Side-chain changes in a minibinder against a Chitinophaga DUF1990 protein

The target was a DUF1990 family protein from Chitinophaga, or possibly one domain of it: MNPASPAPEIVPPQLDGVKTNTSYTVRTEHQKAARELYQTARTRLLDVNHWKDISGRQSAVFTLTDSDGHFARRLAREGDLIRISIPGPAAADGQEYDWVQVERIFEASGSHHKTAYIGMRVRPVKAPDKIPEEVSHFFTDDATSSFVVEKRGKLVRASVYGRNEQPNTTVTRLGAVARNLLVWLGALLGFSKMQWKSLVRGILRD

The starting design was a 68-residue minibinder: MKVLEDMTPEELIAYAHELKAKGYDVKGEWEGMPDLSDDDALRDYMKDPDIKEWFIEMLKEAIDNHEQ

Computed backbone of the complex, before any changes:
């Protein structure tokens, strides 16, 4: 782990839009406890289907699928998709989900197991069954979220790094859609901060 | 502005309070470490270089979040 930057093998550079950092850290009494917590947290990070369970009642529902959109009852792998169901009314025709692709999973550990980290980066994608473009673009193609669990000595940290997040103005229609979109995006940005705080705490909860 | 990695624990604590006074959200989300208001405990804990590194990363996150 490079102490000067967050997980450079996973977190992409910030170029435009919003940058967010959400983290939670636990100091254990002994390095053995940190190793044990790290292994639990590592599994929870990859166990996307249970993120709502560890995040709590107000969490979005996260569902893992393979790259073809078939539901997967396993830990996440590169190329998988995650279907996200955020509480609230659908915009127009109901039934819209956000989809992201797991574009990279990276793991590293120190030679004597004093340090370790795992990261998973996701990026918005179109749904495998096609969704109308004017409804499906609440995130830009440049936006990413990178989920990281790291251990150093007695410390274990879980983090979510948002990079290049901004409203997709191309889905805005004049007047009514723009007004509704601005209100919804405000709630979405507030929701994502609360969602990620709940997730990182849940990942490290004993 | 100094590189945070070159600061002493005393300098880092003072800088954290300066940022907080300027309205930065300098509240680490943590468990098992001293509260930010307990300067003496923080200084003692930062004798552990892993905790010093954590404190530096907390400050960087606070700066990043504020300067958006």
């Amino acid at each position: 782990m490079n102490p000067a930057s967050p997980a450079p093998e996973i977190v992409p550079p910030q170029l435009d839009g919003v940058k967010t950092n959400t983290s939670y850290t636990v100091r254990t009494e002994h390095q053995k406890a940190a190793r044990e917590l790290y292994q639990t947290a590592r599994t929870r990070l990859l166990d996307v289907n249970h993120w709502k369970d560890i995040s709590g009642r107000q969490s979005a529902v996260f569902t893992l699928t393979d790259s073809d959109g078939h539901f997967a009852r396993r830990l996440a792998r590169e190329g998988d998709l995650i279907r996200i169901s955020i509480p609230g009314p659908a915009a127009a025709d109901g039934q819209e989900y956000d989809w992201v692709q797991v574009e990279r999973i990276f793991e590293a550990s120190g030679s004597h197991h004093k340090t370790a980290y795992i990261g998973m980066r996701v990026r918005p994608v179109k749904a495998p069954d096609k969704i109308p473009e004017e409804v499906s673009h609440f995130f830009t193609d440049d936006a990413t979220s990178s989920f990281v669990v790291e251990k150093r000595g007695k410390l274990v940290r879980a983090s979510v790094y948002g990079r290049n997040e901004q409203p997709n103005t191309t889905v805005t229609r004049l007047g009514a859609v723009a007004r509704n979109l601005l209100v919804w995006l405000g709630a979405l940005l507030g929701f994502s901060k609360m969602q990620w705080k709940s997730l990182v705490r849940g990942i490290l909860r004993d | 502005m100094k590189v945070l990695e070159d600061m002493t624990p005393e300098e880092l604590i003072a800088y954290a309070h300066e940022l907080k006074a300027k309205g930065y959200d300098v509240k680490g989300e943590w468990e098992g470490m001293p509260d930010l208001s307990d300067d003496d405990a923080l200084r003692d804990y930062m004798k552990d270089p892993d905790i010093k590194e954590w404190f530096i990363e907390m400050l960087k996150e606070a700066i990043d979040n504020h300067e958006q």

The site centred on the target strand from Thr20 to Arg27. Around it lay many basic target side chains: Lys19 in a loop, Arg152 and Arg157 in strands near Leu155, and Lys197 and Arg201 on a helix. All structures and outcomes were computed, and none was confirmed by experiment. Each variant was made from the working design, the best one up to that point.

The change p.Glu31Met replaced a binder loop glutamate that hydrogen-bonded to target Tyr24, rested on Val26 and paired its backbone with Thr25 and Arg27. It gave what was likely a far poorer binder than the starting design. No reliable pose emerged, suggesting that the carboxylate had helped to seat the loop.

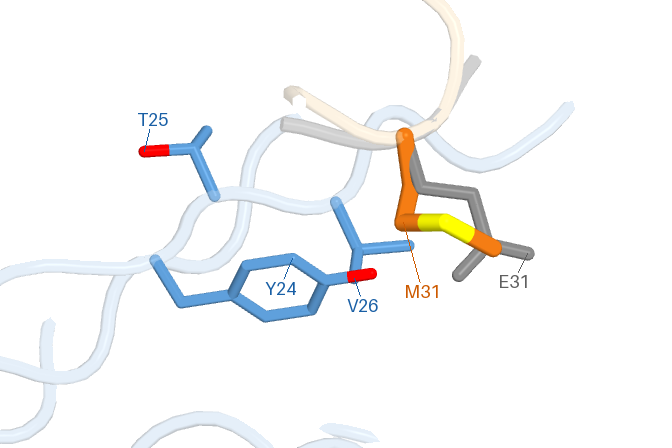
The p.Glu31Met variant is laid onto the earlier pose, with the old side chain gray, the new one orange, and target Tyr24, Thr25 and Val26 blue. Throughout, dashed lines are the polar contacts of just the one model drawn; the text counts only contacts that most of the models share.

In binder helix 3, p.Glu57Asp shortened a side chain that only grazed target Arg157. The predicted hold on the target tightened greatly, and this became the working design. Asp57 formed salt bridges with target Arg152 and Arg157, probably because one methylene fewer placed its charge better between them.

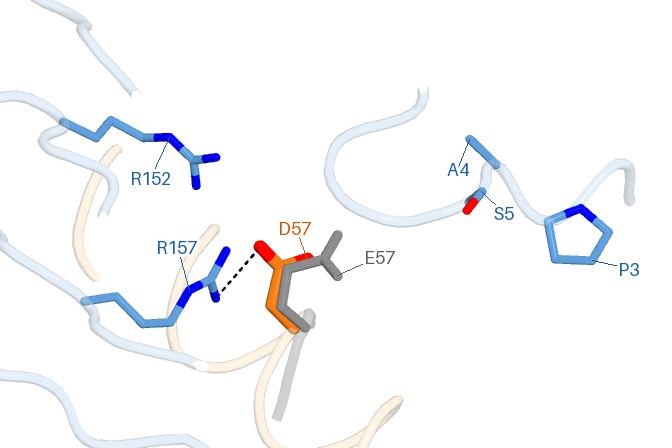
The p.Glu57Asp change is shown with target Pro3, Arg152 and Arg157.

The p.Trp54Phe variant altered a helix 3 residue that hydrogen-bonded to target Thr25 and lay against both Thr25 and Leu155. It was predicted to be the stronger binder and was carried forward. Phe54 kept both packing contacts without the hydrogen bond, so the smaller ring may simply have fitted better.

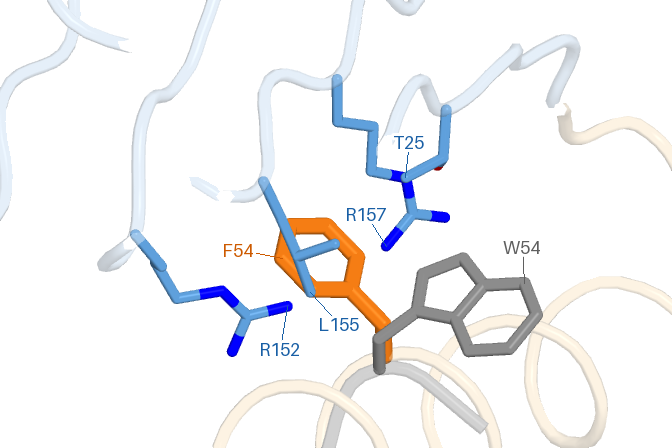
Target Thr25, Arg152, Leu155 and Arg157 appear around p.Trp54Phe.

With p.Glu31Phe, a ring replaced the glutamate that lay along target residues Tyr24 to Arg27. The result was likely a much poorer binder than the working design. It could not be placed with confidence, perhaps because the ring offered target Tyr24 no hydrogen bond.

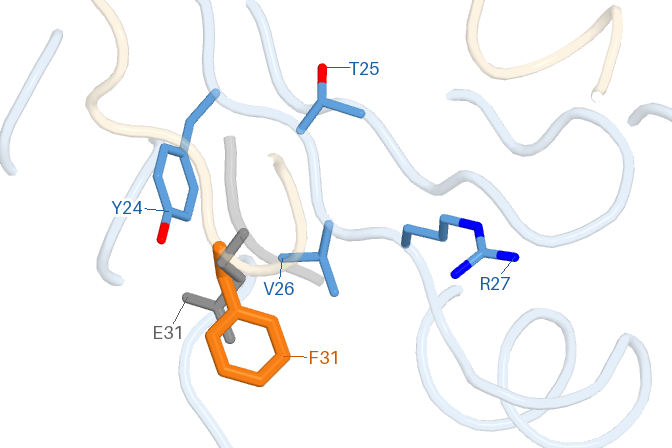
The p.Glu31Phe change is shown beside target Tyr24 to Arg27.

The change p.Phe54Glu put an acid where the ring had met target Thr25 and Leu155. The modelled hold was essentially unchanged, and Phe54 stayed. Glu54 retained both contacts, hydrogen-bonded to target Thr25 and formed salt bridges with Arg152 and Arg157. These gains plausibly offset the cost of removing a ring and partly burying a charge.

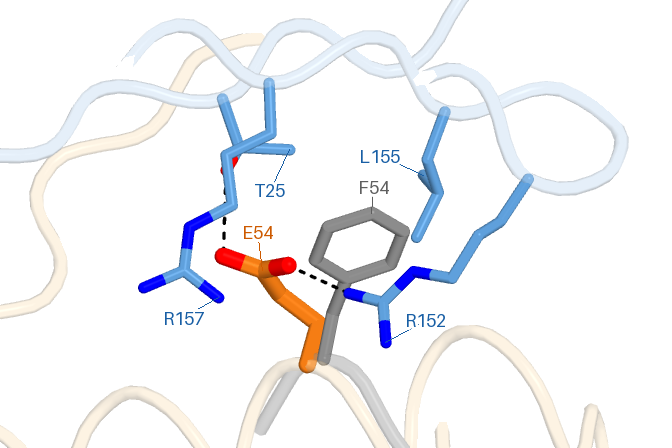
Target Thr25, Arg152, Leu155 and Arg157 are drawn with p.Phe54Glu.

The p.Trp30Phe variant reduced the binder loop ring that leaned on target Thr25. It was predicted to be by far the weaker binder. No dependable pose was found, and the lone contact of Trp30 did not explain so large a loss.

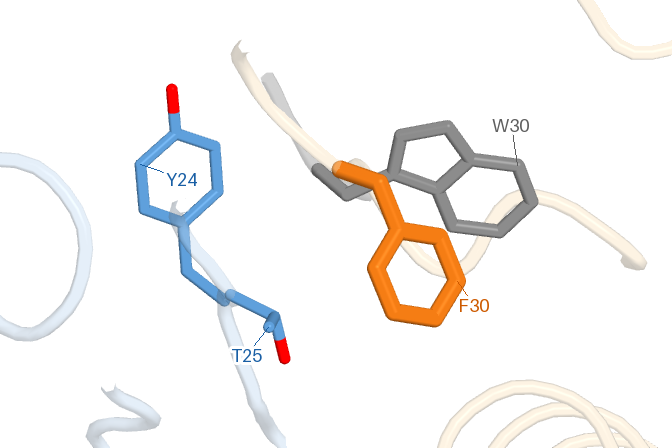
The p.Trp30Phe change appears beside target Tyr24 and Thr25.

At the same contact with target Thr25, p.Trp30Leu substituted an aliphatic side chain. This too was likely a far poorer binder, and its placement was uncertain. Since neither smaller hydrophobic residue sufficed, the full indole may have supported the shape of the loop.

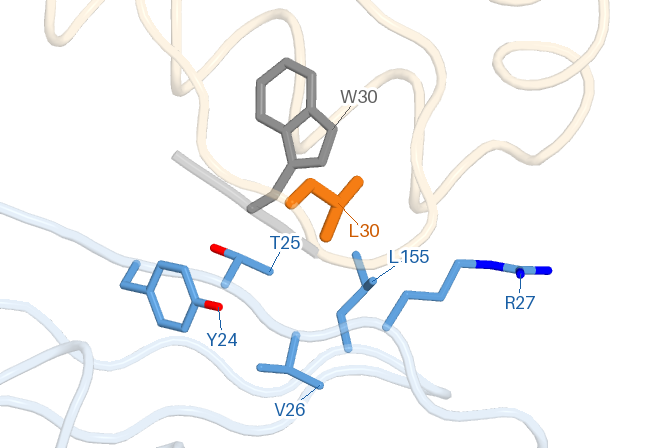
Target Tyr24 to Arg27 and Leu155 are shown with p.Trp30Leu.

In helix 3, p.Asp64Leu replaced an aspartate that lay against target Lys19 in a salt bridge. The computed hold loosened sharply. Leu64 scarcely reached that lysine, and binder Asp57 lost its bridge to target Arg152. The missing charge pairs apparently outweighed packing gained elsewhere.

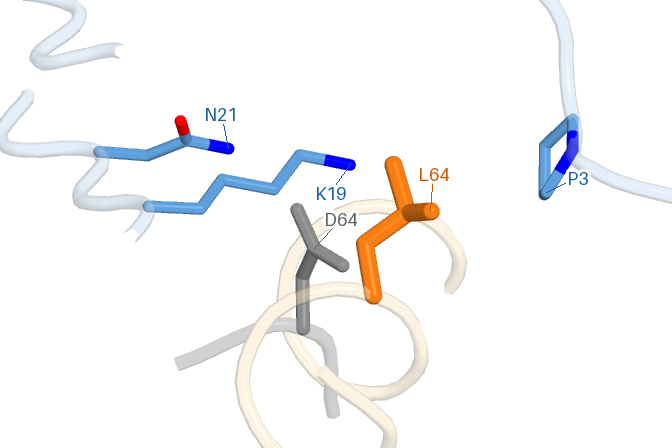
The p.Asp64Leu change is drawn with target Pro3, Lys19 and Asn21.

The p.Phe54Arg variant exchanged the ring on target Thr25 and Leu155 for a positive side chain. It was expected to bind much more weakly. The pose shifted, leaving Arg54 against target Pro3. Repulsion from target Arg152 and Arg157 was a likely cause, consistent with the tolerance for glutamate here.

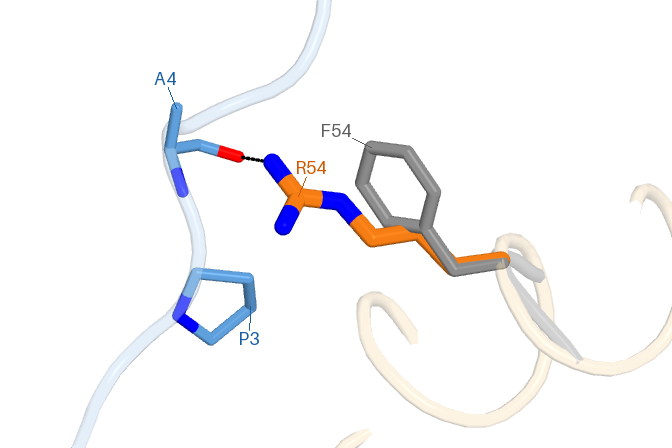
For p.Phe54Arg, the old binder is laid onto the new pose beside target Pro3 and Ala4.

The change p.Glu29Ile replaced a loop glutamate that paired its backbone with target Thr25 and formed salt bridges with Lys197 and Arg201. It likely made a far poorer binder. No convincing pose remained, presumably because those bridges had anchored the loop.

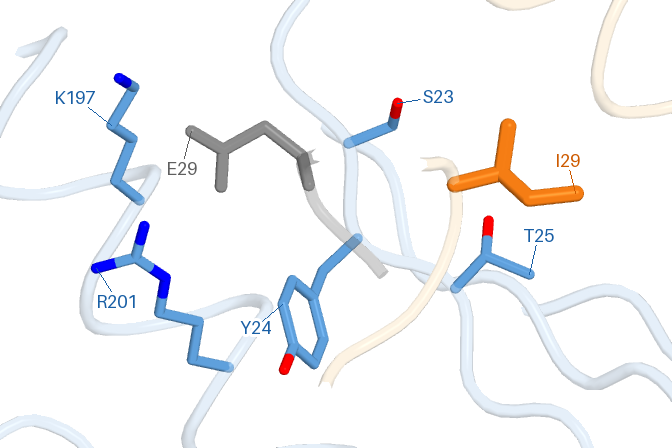
The p.Glu29Ile variant is laid onto the earlier pose near target Thr25, Lys197 and Arg201.

Further along the loop, p.Gly32Asp added a side chain where glycine had just brushed target Arg27. The predicted hold slackened greatly, and the binder found no settled position. Although an acid might have suited the arginine, the loop may have needed the small size or backbone freedom of glycine.

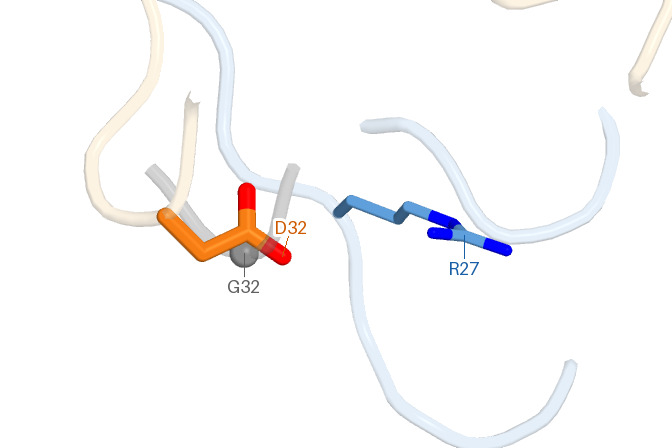
Target Arg27 is shown next to p.Gly32Asp.

The p.Glu29Leu variant put leucine in place of the acid that bridged target Lys197 and Arg201. It was modelled as much the weaker binder. Leu29 kept the backbone bond to target Thr25 and touched Tyr24, which pointed to the lost salt bridges as the main cost.

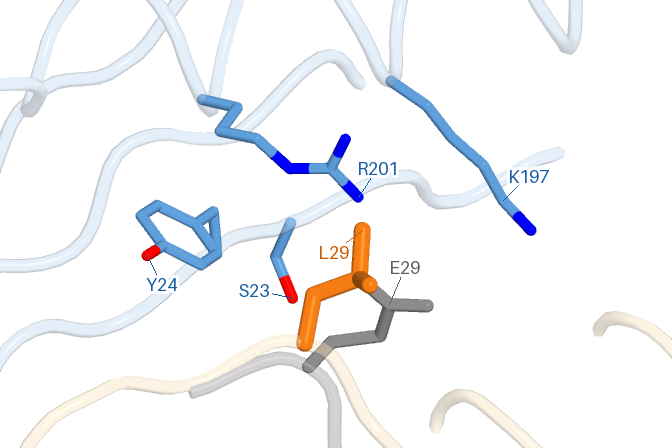
The p.Glu29Leu change appears with target Tyr24, Lys197 and Arg201.

In helix 3, p.Glu61Tyr replaced a glutamate that touched target Asn21, hydrogen-bonded to Ser23 and paired with the charge of Arg157. The product was likely a far poorer binder. Tyr61 lay against target Pro6, Arg157 and Tyr161 and hydrogen-bonded to Tyr161, but this seemingly could not replace the original polar contacts.

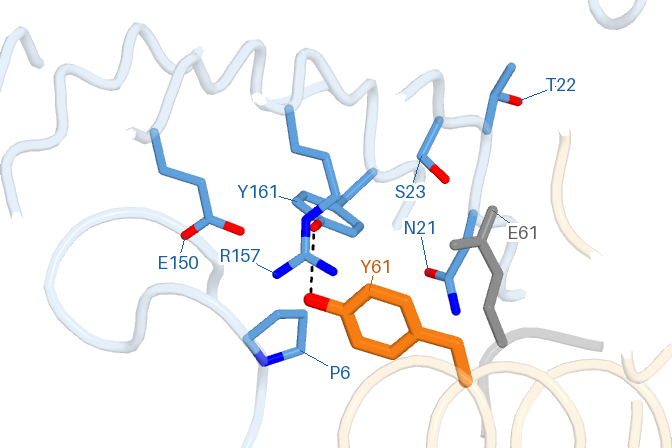
Target Pro6, Asn21, Ser23, Arg157 and Tyr161 are drawn around p.Glu61Tyr.

The change p.Glu31Ile placed a branched side chain where glutamate had bonded to target Tyr24 and the strand backbone. The predicted hold loosened. The binder took a different pose, with Ile31 against target Ile10, Tyr117, Val148 and Glu150, again suggesting that the original arrangement depended on Glu31.

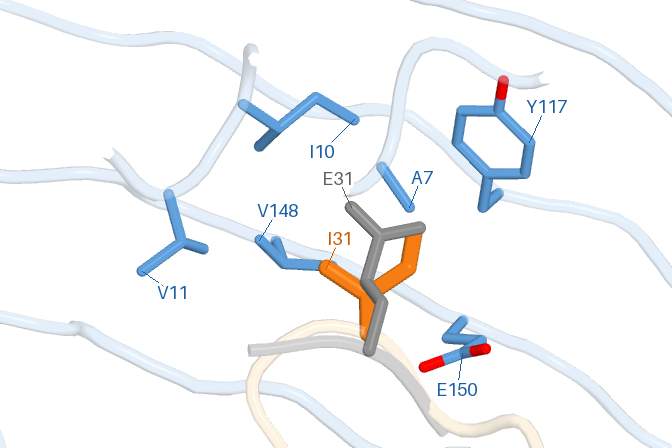
For p.Glu31Ile, the old binder is laid onto the new pose near target Ile10, Tyr117, Val148 and Glu150.

The p.Asn65Leu variant altered a residue late in helix 3 that hydrogen-bonded to target Asn21, including its backbone. It was computed to be the stronger binder and became the working design. Leu65 nestled against target Lys19, Thr20 and Asn21. This broader packing apparently compensated even for losses elsewhere, including the bridge from binder Asp57 to target Arg157 and the bond from binder Glu61 to target Ser23.

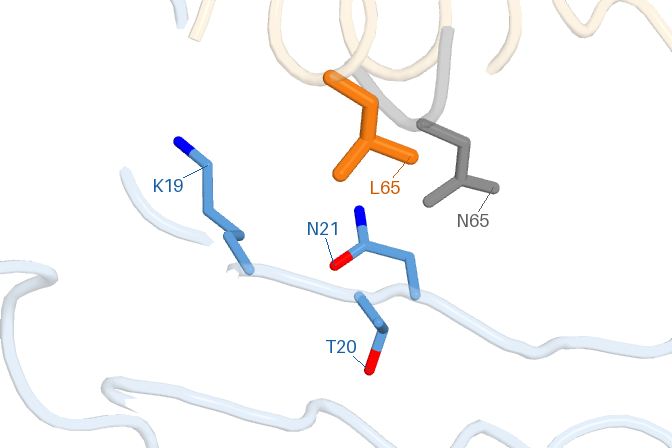
The p.Asn65Leu change is shown with target Lys19, Thr20 and Asn21.

With p.Asp57Phe, a ring replaced an aspartate that by then had no consistent target contact. The variant was likely on par with the working design, so Asp57 remained. Phe57 rested on target Arg157, and in this background there was probably little charge pairing left to lose.

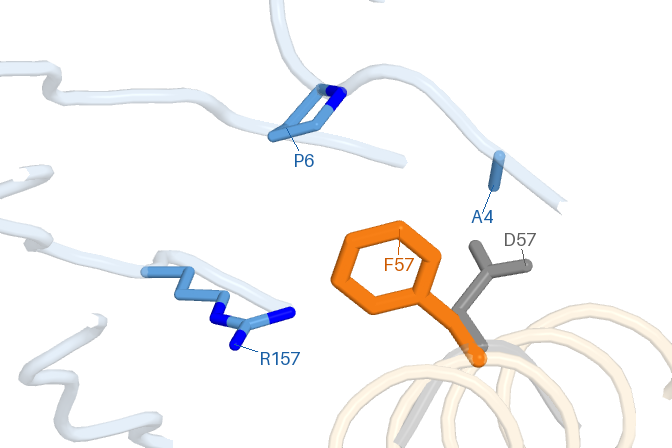
Target Ala4, Pro6 and Arg157 appear with p.Asp57Phe.

The change p.Glu29Tyr substituted an aromatic residue for the partner of target Lys197 and Arg201. The predicted hold loosened greatly, and no trustworthy pose resulted. As with isoleucine and leucine, loss of the negative charge was the simplest explanation.

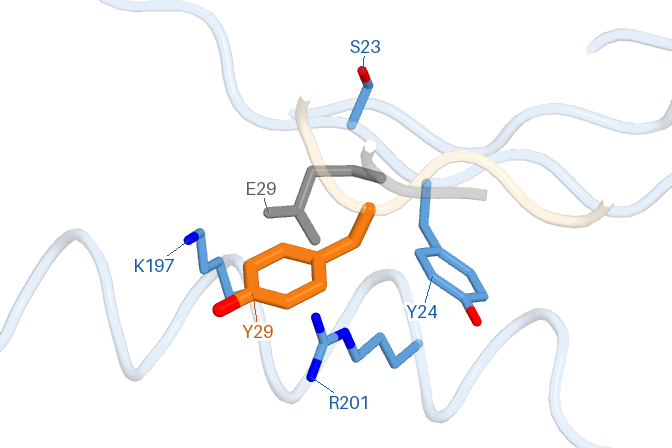
The p.Glu29Tyr variant is laid onto the earlier pose beside target Tyr24, Lys197 and Arg201.

The best design overall carried p.Trp54Phe/p.Glu57Asp/p.Asn65Leu, had a confidently modelled interface and was predicted to bind far better than the start: MKVLEDMTPEELIAYAHELKAKGYDVKGEWEGMPDLSDDDALRDYMKDPDIKEFFIDMLKEAIDLHEQ

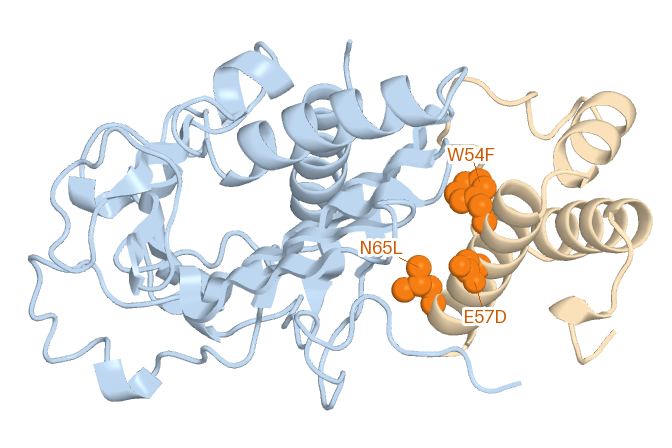
The final complex shows the target in pale blue and the binder in pale orange, with side chains that differ from the start as orange spheres.

The predictions favored a binder that paired its loop backbone with target Thr25 and Arg27 and met the surrounding basic residues with acids. In the loop, they called for Glu29 facing target Lys197 and Arg201, the large ring of Trp30 on target Thr25, Glu31 bonded to target Tyr24, and glycine at position 32. Every replacement tried at these positions was unfavorable.

Along binder helix 3, they favored acids at 61 and 64, opposite target Arg157 and Lys19, and leucine at 65. Position 54 accepted phenylalanine or glutamate, while at 57 aspartate far outdid glutamate, although phenylalanine matched it once Leu65 was present. The changes to avoid, by these predictions, were hydrophobic or aromatic replacements of the acids at 29, 31, 61 and 64, a smaller residue at 30, aspartate at 32, and arginine at 54 beside the target's own arginines.